Mutating a minibinder against a bacterial DUF86 protein

The target is a bacterial DUF86 domain-containing protein. Its binding site is mostly helical, with loop residues at either end, and mixes charged, polar and hydrophobic side chains.

Target sequence: MKNEIIERKIAFIKEQINDIELLIRNKSREEILKDQWLIKGLKYSLQTAIEAMIDITFHICAKHFKKAPIDARDGLSILLDKNIITERDFLTFSQMIGFRNRIVHGYEQVSAERVYEIASSGLSDLEHFIDLILRYTKL

Starting binder, 65 residues: MLTEEQYDKYSEILVEAVAEGKISESEYVRRMAGALRKYRAESGGENISDEYAEEILAELRADLA

Structure prediction before any mutation:
């Protein structure tokens, strides 16, 4: 039977991806970069999508493998050890965690240009995560 | 152990080294996993000082130079 929690988190990530794609399709780079509310919206959608990815990771570690990771990267290492993700995937998703941490904790300012770059070219990494989870859970 | 911010800096140094061809993706994973284990063991699970963390990052940069 499908896992309702994982299904809801996947649906949430897809919603954030769709919102970002619609914005980028409907407005130019210049329009987006000059509008602080659009940048804040992109930051929110990216941040919350990555947080949902981390939540799925923790859920699988706890429910499927009976492991309590100490942080998001430890959770990813468990998925790697279980062959759910590759070494390339670990690197990619670890970078996404770093980006989310910079947004949330603010210890290094993320430029509007950088946010736009990630929103315009980095969504396939979130889609790839979803595909890996769907294959693993046979959803 | 290192803080979330300090692990992020550690990761970024390694990511740059992968992009420059100095280390492989496998070596990135090995070093990230190793750092988590090492600095958790050395600290007993507590955060280390900022000064020691900066030494760790400086040593990593020198090792990859």
């Amino acid at each position: 039977m499908k896992n309702e929690i994982i299904e809801r988190k996947i649906a949430f990530i897809k919603e954030q991806i769709n919102d970002i794609e619609l914005l980028i399709r409907n407005k130019s780079r210049e329009e987006i970069l000059k509008d602080q509310w659009l940048i804040k919206g992109l930051k929110y959608s990216l941040q919350t999508a990555i947080e949902a990815m981390i939540d799925i990771t923790f859920h699988i570690c706890a429910k499927h493998f009976k492991k309590a990771p100490i942080d998001a990267r430890d959770g990813l290492s468990i998925l790697l050890d279980k062959n759910i993700i590759t070494e390339r995937d670990f690197l990619t998703f670890s970078q996404m965690i770093g980006f989310r941490n910079r947004i949330v904790h603010g210890y290094e300012q993320v430029s509007a240009e950088r946010v736009y770059e990630i929103a315009s070219s980095g969504l396939s990494d979130l889609e790839h995560f979803i595909d890996l989870i769907l294959r693993y859970t046979k959803l | 152990m290192l803080t979330e911010e300090q692990y992020d800096k550690y990761s970024e140094i390694l990511v740059e080294a992968v992009a420059e061809g100095k280390i492989s993706e496998s070596e990135y994973v090995r070093r990230m996993a190793g750092a988590l284990r090492k600095y958790r063991a050395e600290s007993g699970g507590e955060n280390i000082s900022d000064e020691y963390a900066e030494e760790i990052l400086a040593e990593l940069r020198a090792d990859l130079a």

The binder meets the site mainly through two helices. Helix 1 lies along the target's R73 and the stretch from L91 to Y107, while helix 2 covers target residues between I70 and S94. All structures here are computed, so every effect on binding is a prediction and none is a measurement. Each round makes one mutation in the best design so far and is judged against that design.

1. What happens when S26->A removes a hydroxyl from helix 2? Predicted affinity decreases, and S26 stays. The serine forms a hydrogen bond with the target's E87, which an alanine side chain cannot do. Losing that bond is a plausible cause, although the variant cannot be placed reliably on the target, so its contacts are unknown.

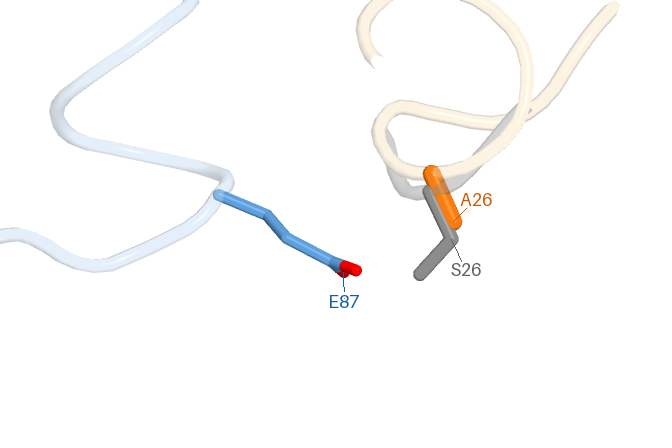
S26->A beside target E87, with the old side chain in gray, the new one in orange and the target's residues in blue. The close-ups each come from a single predicted structure, whose polar contacts are dashed; a bond that most other predictions lack is treated as absent in the text.

2. How does L36->Y, farther along helix 2, affect binding? The modelled interaction gets weaker, so leucine is retained. L36 rests against the target's I70 and D74. Tyrosine's longer, rigid ring may fit that space poorly, but the variant's position on the target is too uncertain to confirm a clash.

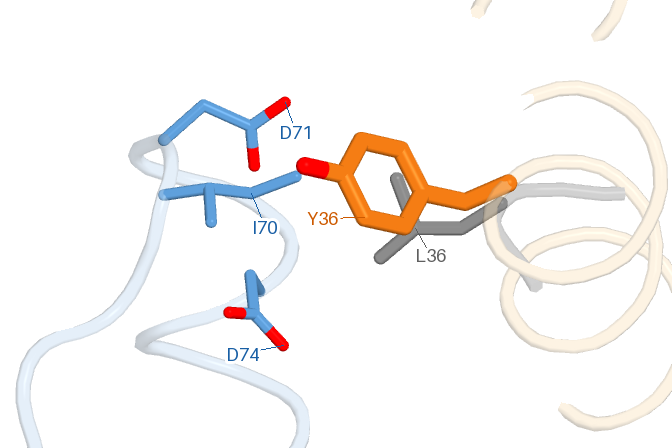
L36->Y laid onto the earlier design's pose, with target I70, D71 and D74.

3. In helix 1, what does Y7->Q do? Predicted affinity increases greatly, and this becomes the best design so far. Tyrosine only grazes the target's R73, whereas glutamine sits against it and hydrogen-bonds to target D71. A slim, neutral amide probably suits these oppositely charged neighbours because it can both donate and accept hydrogen bonds. Elsewhere, binder L36 gains contact with target R73, while binder E4 eases away from target N101.

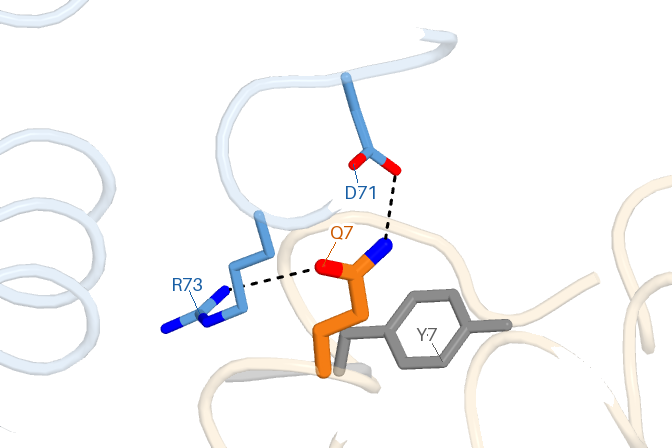
Y7->Q with target D71 and R73.

4. What follows when E4->V removes a charge near the start of helix 1? Predicted binding is essentially unchanged, and E4 remains. The glutamate only brushes the target's R73, N101 and H105 at this stage. Valine settles against N101, apparently exchanging marginal contacts for something of similar value.

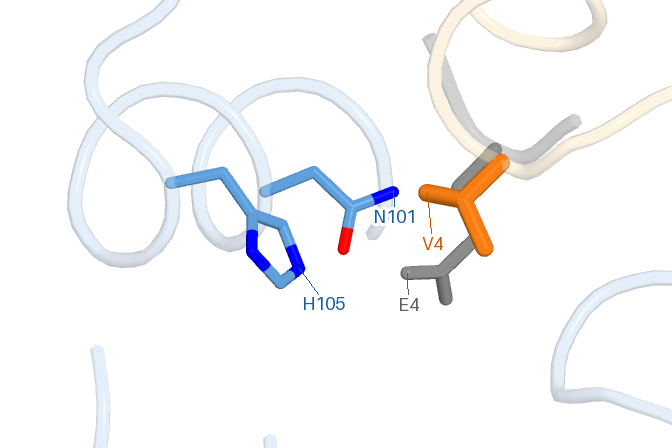
E4->V with target N101 and H105.

5. What is the effect of shortening an acid in helix 1 with E12->D? The mutation is predicted to strengthen binding and is carried forward. Both acids form a salt bridge with the target's R102 and lie near the like charge of its E108. Aspartate gives up glutamate's packing against R102, while binder E4 regains contact with target N101. The shorter side chain may lose less freedom on forming the bridge, though the contacts alone do not establish the reason.

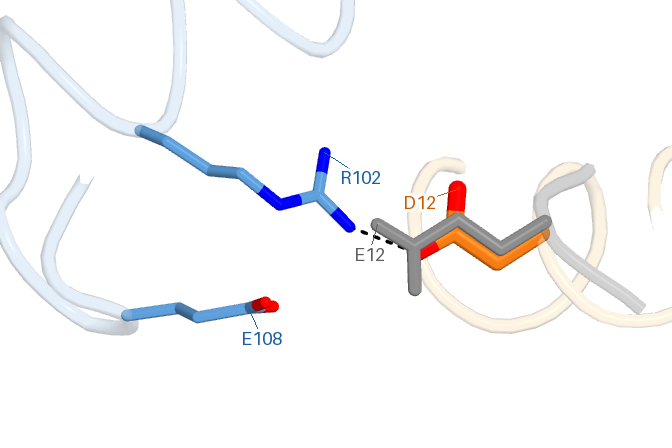
E12->D with target R102 and E108.

6. How does the design respond to M1->I in its N-terminal loop? The modelled interaction holds steady, so M1 is kept. Methionine and isoleucine each lean on the target's I70, suggesting that either hydrophobic shape can supply this contact.

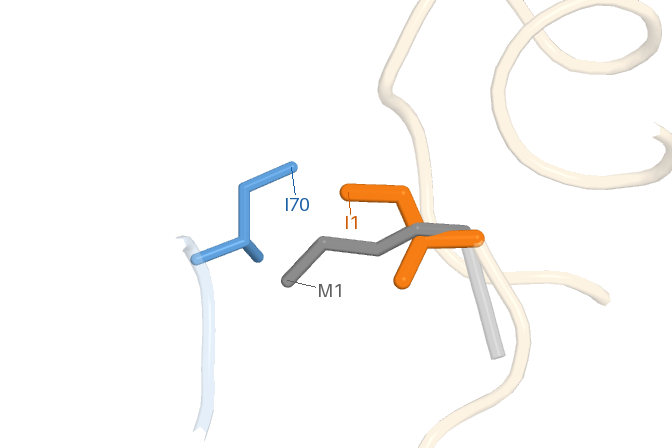
M1->I with target I70.

7. What comes of E5->V in helix 1? Predicted affinity stays about level, and the mutation is set aside. Valine lies against the target's Y107, as glutamate does. The contact probably relies on the side chain's carbon atoms more than on its charge.

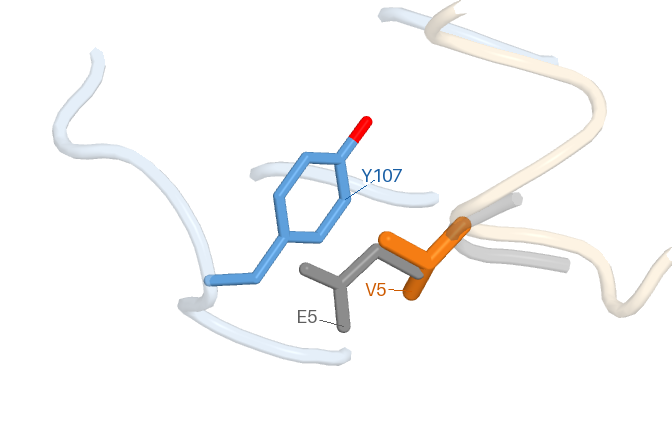
E5->V with target Y107.

8. What happens when S26->T adds a methyl group in helix 2? There is no clear change in predicted binding, and serine stays. Threonine preserves the hydrogen bond to the target's E87 and adds some packing against it. Taken with the alanine of round 1, this suggests that the hydroxyl is what counts here.

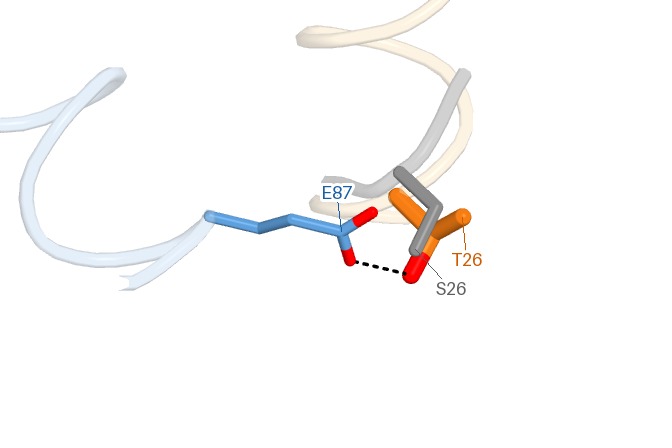
S26->T with target E87.

9. How does the charge reversal E5->R in helix 1 fare? The modelled interaction is about as strong as before, so E5 remains. Arginine keeps the contact with the target's Y107, again suggesting that charge matters little at this position. Binder E4 loses its contact with target N101, and binder Q7 loses a hydrogen bond to target R73, without evident net cost.

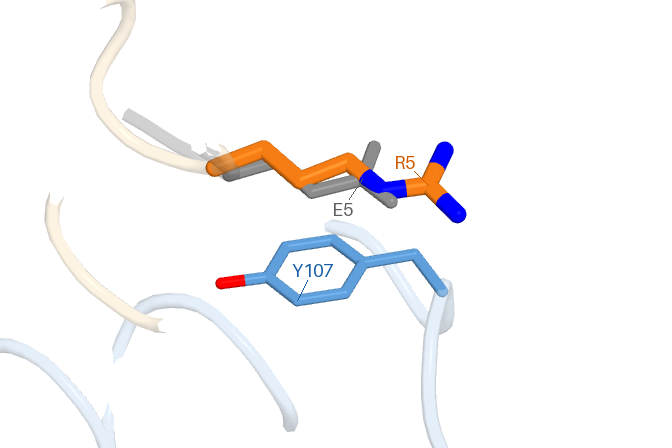
E5->R with target Y107.

10. What does D8->W do in helix 1? Predicted affinity decreases sharply, and D8 is retained. Aspartate forms a salt bridge with the target's R73 and nestles against its N101 and Y107, hydrogen-bonding to both. No dependable bound arrangement emerges for the variant. A bulky, uncharged ring presumably cannot replace that polar network and may also crowd it.

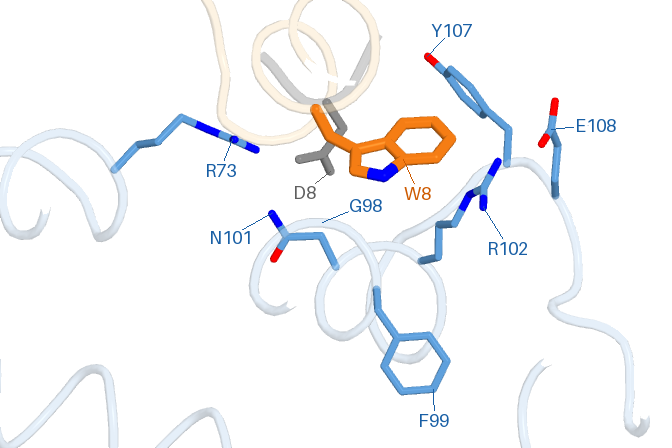
D8->W with target R73, G98, F99, N101, R102, Y107 and E108.

11. One turn along helix 1, what results from D12->H? The modelled interaction gets much weaker, so aspartate stays. Its salt bridge to the target's R102 disappears, and histidine finds no lasting partner. Removing the negative charge near target E108 apparently does not make up for the lost bridge.

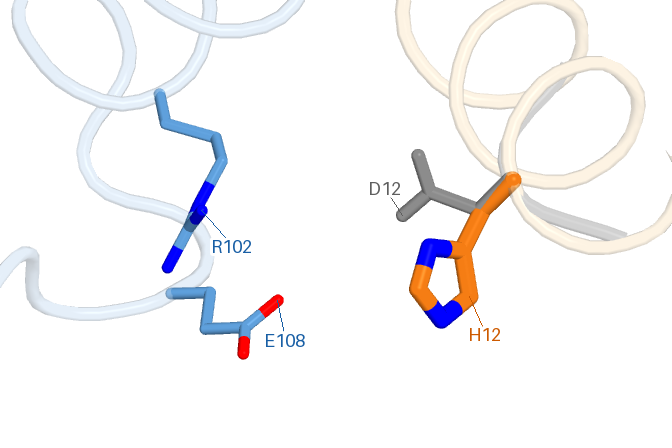
D12->H with target R102 and E108.

12. How does E4->D, early in helix 1, change things? Predicted affinity hardly moves, and E4 is kept. In this model the glutamate makes a salt bridge with target R100, hydrogen-bonds to target H105 and touches target N101. Aspartate keeps only the N101 contact and approaches the target's acidic D71. The contacts do not explain the even outcome, though E4's partners vary between models and may contribute little.

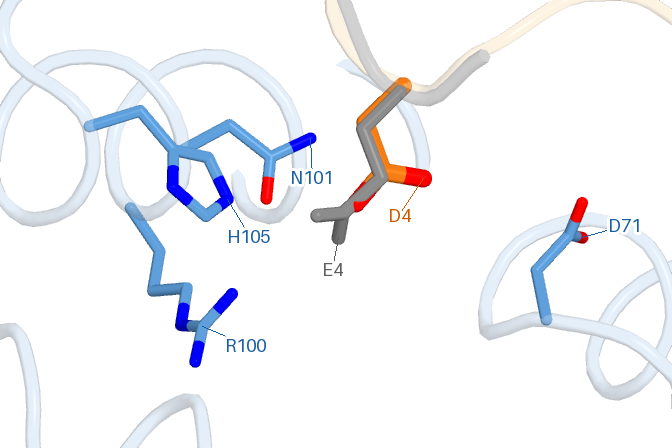
E4->D with target D71, R100, N101 and H105.

13. What happens when Q7->R brings a positive charge to helix 1? It is predicted to weaken binding greatly, and Q7 stays. Glutamine here hydrogen-bonds to the target's D71 and R73 and lies against R73. Arginine forms a salt bridge with D71 but loses contact with R73. Binder V18 and L36 gain contacts with target L91 and D74, respectively, while binder E25 parts from L91. Perhaps a long, positive side chain so near R73 costs more than the bridge returns.

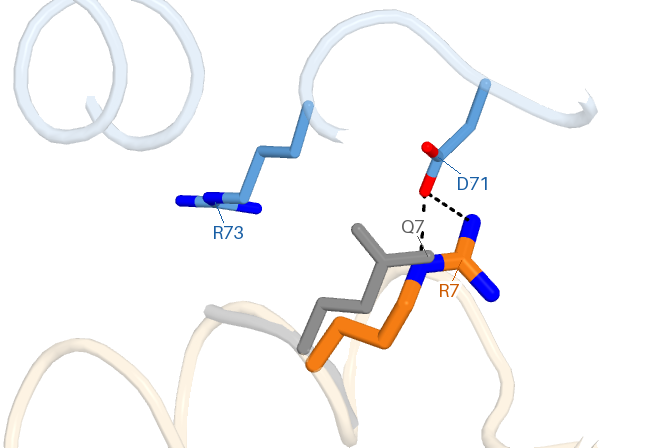
Q7->R with target D71 and R73.

14. What is the result of D12->Y in helix 1? Predicted affinity decreases, leaving D12 in place. Like histidine, tyrosine forfeits the salt bridge to the target's R102 and makes no consistent contact in return. Both results point to the value of an acid here, though the contacts do not show why tyrosine costs less.

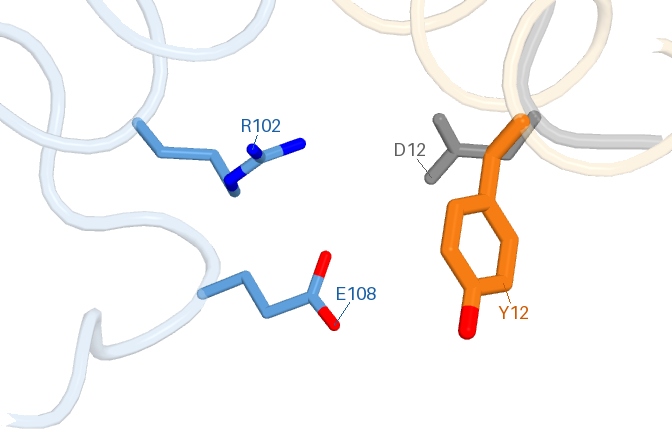
D12->Y with target R102 and E108.

15. How does Q7->F fare in helix 1? The modelled interaction becomes far weaker, and glutamine is retained. Phenylalanine cannot reproduce the hydrogen bonds to the target's D71 and R73. The variant's placement is uncertain, but together with the starting tyrosine it suggests that aromatic rings suit this charged patch poorly.

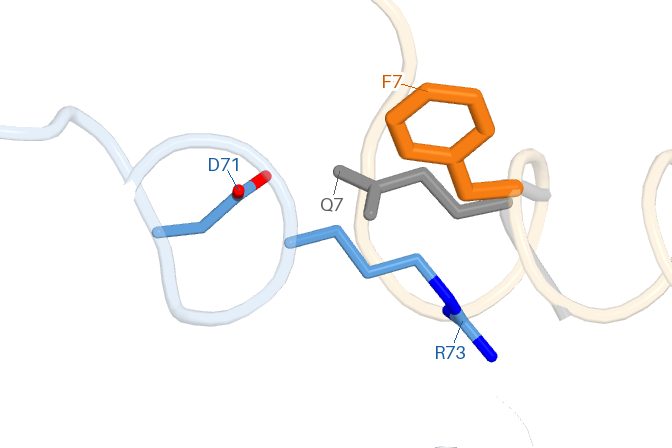
Q7->F with target D71 and R73.

16. What does trimming a helix 1 side chain with I13->V do? Predicted binding remains much the same, so I13 stays. Neither residue makes sustained contact with the target, which probably explains why this conservative mutation matters so little.

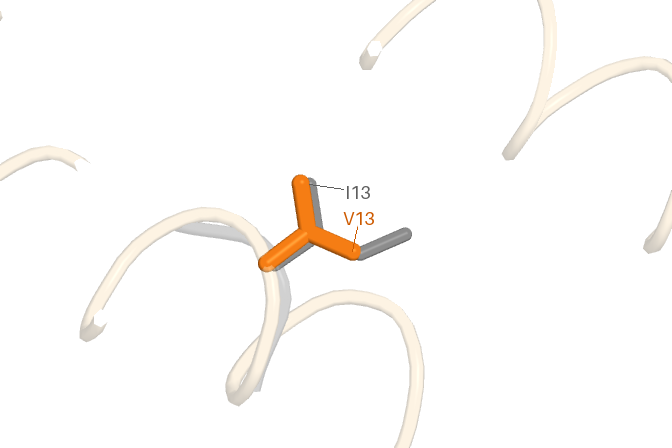
I13->V, with no target residue close enough to be drawn.

17. In helix 2, what follows from A33->T? The modelled interaction gets stronger, and T33 joins Q7 and D12 in the best design so far. Alanine has no regular contact with the target, whereas threonine reaches the ring of target F90. Its larger, branched side chain probably fills spare room, extending the hydrophobic contact that binder Y28 and V29 make with that ring.

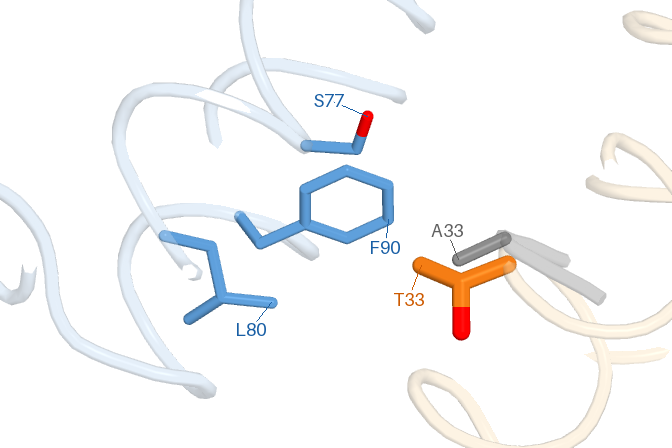
A33->T with target S77, L80 and F90.

18. With T33 in place, what does E4->D do in helix 1? Predicted affinity is again about the same, and E4 remains. Glutamate now only skims the target's D71, A72, R73, N101 and H105. Aspartate rests on N101 but lies near the like charge of D71. As in rounds 4 and 12, the position seems too loosely engaged to distinguish these side chains.

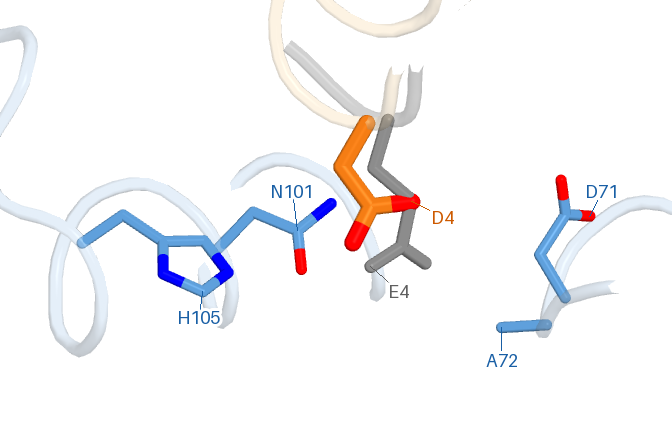
E4->D with target D71, A72, N101 and H105.

19. How does the design respond to V15->A in helix 1? The modelled interaction is neither clearly stronger nor weaker, so V15 is kept. Alanine still touches the target's Q95, as valine does. Binder D8 gains contact with target G98, and binder S11 gains a hydrogen bond to target S94, which may offset anything lost with the smaller side chain.

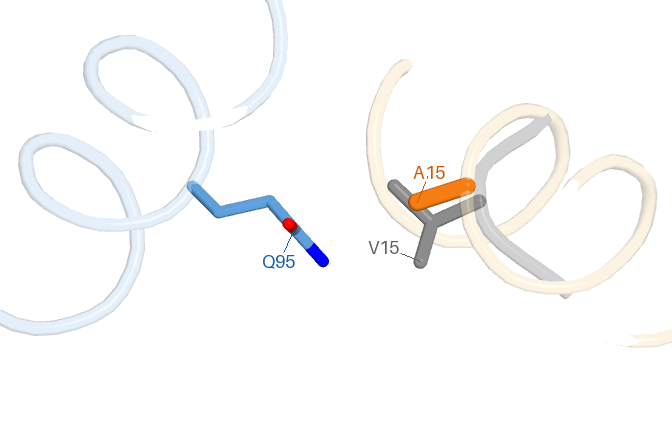
V15->A with target Q95.

The best design overall comes from round 17 and carries Y7->Q, E12->D and A33->T. Its predicted affinity is far higher than that of the starting design, and its interface is modelled with confidence.

Final sequence: MLTEEQQDKYSDILVEAVAEGKISESEYVRRMTGALRKYRAESGGENISDEYAEEILAELRADLA

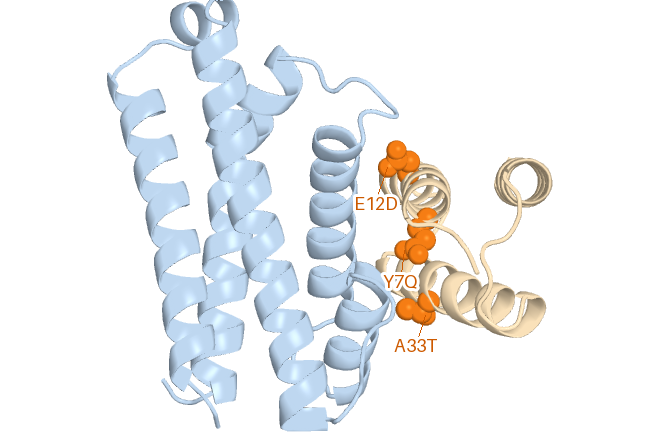
The final complex, with the target in pale blue, the binder in pale orange and the side chains from Y7->Q, E12->D and A33->T as orange spheres.

On binder helix 1, the predictions favor compact polar side chains matched to the target's charges. Position 7 does best with glutamine's neutral amide beside target D71 and R73. Position 8 calls for keeping the aspartate that engages target R73, N101 and Y107. Position 12 favors an acid for target R102, with aspartate ahead of glutamate.

On helix 2, they favor a hydroxyl at position 26 for target E87, threonine over alanine at 33 against target F90, and leucine over tyrosine at 36. In the final model, binder Y28, V29 and M32 also gather around F90, while binder E25 and R40 form salt bridges with target R88 and D74, respectively, although no round tests these positions.

Binder positions 1, 4, 5, 13 and 15 tolerate the mutations tried, with no predicted gain. The changes to avoid are those that cost the design its matched polar contacts or add an ill-suited ring: arginine at 7, alanine at 26, and aromatic side chains at 7, 8, 12 or 36.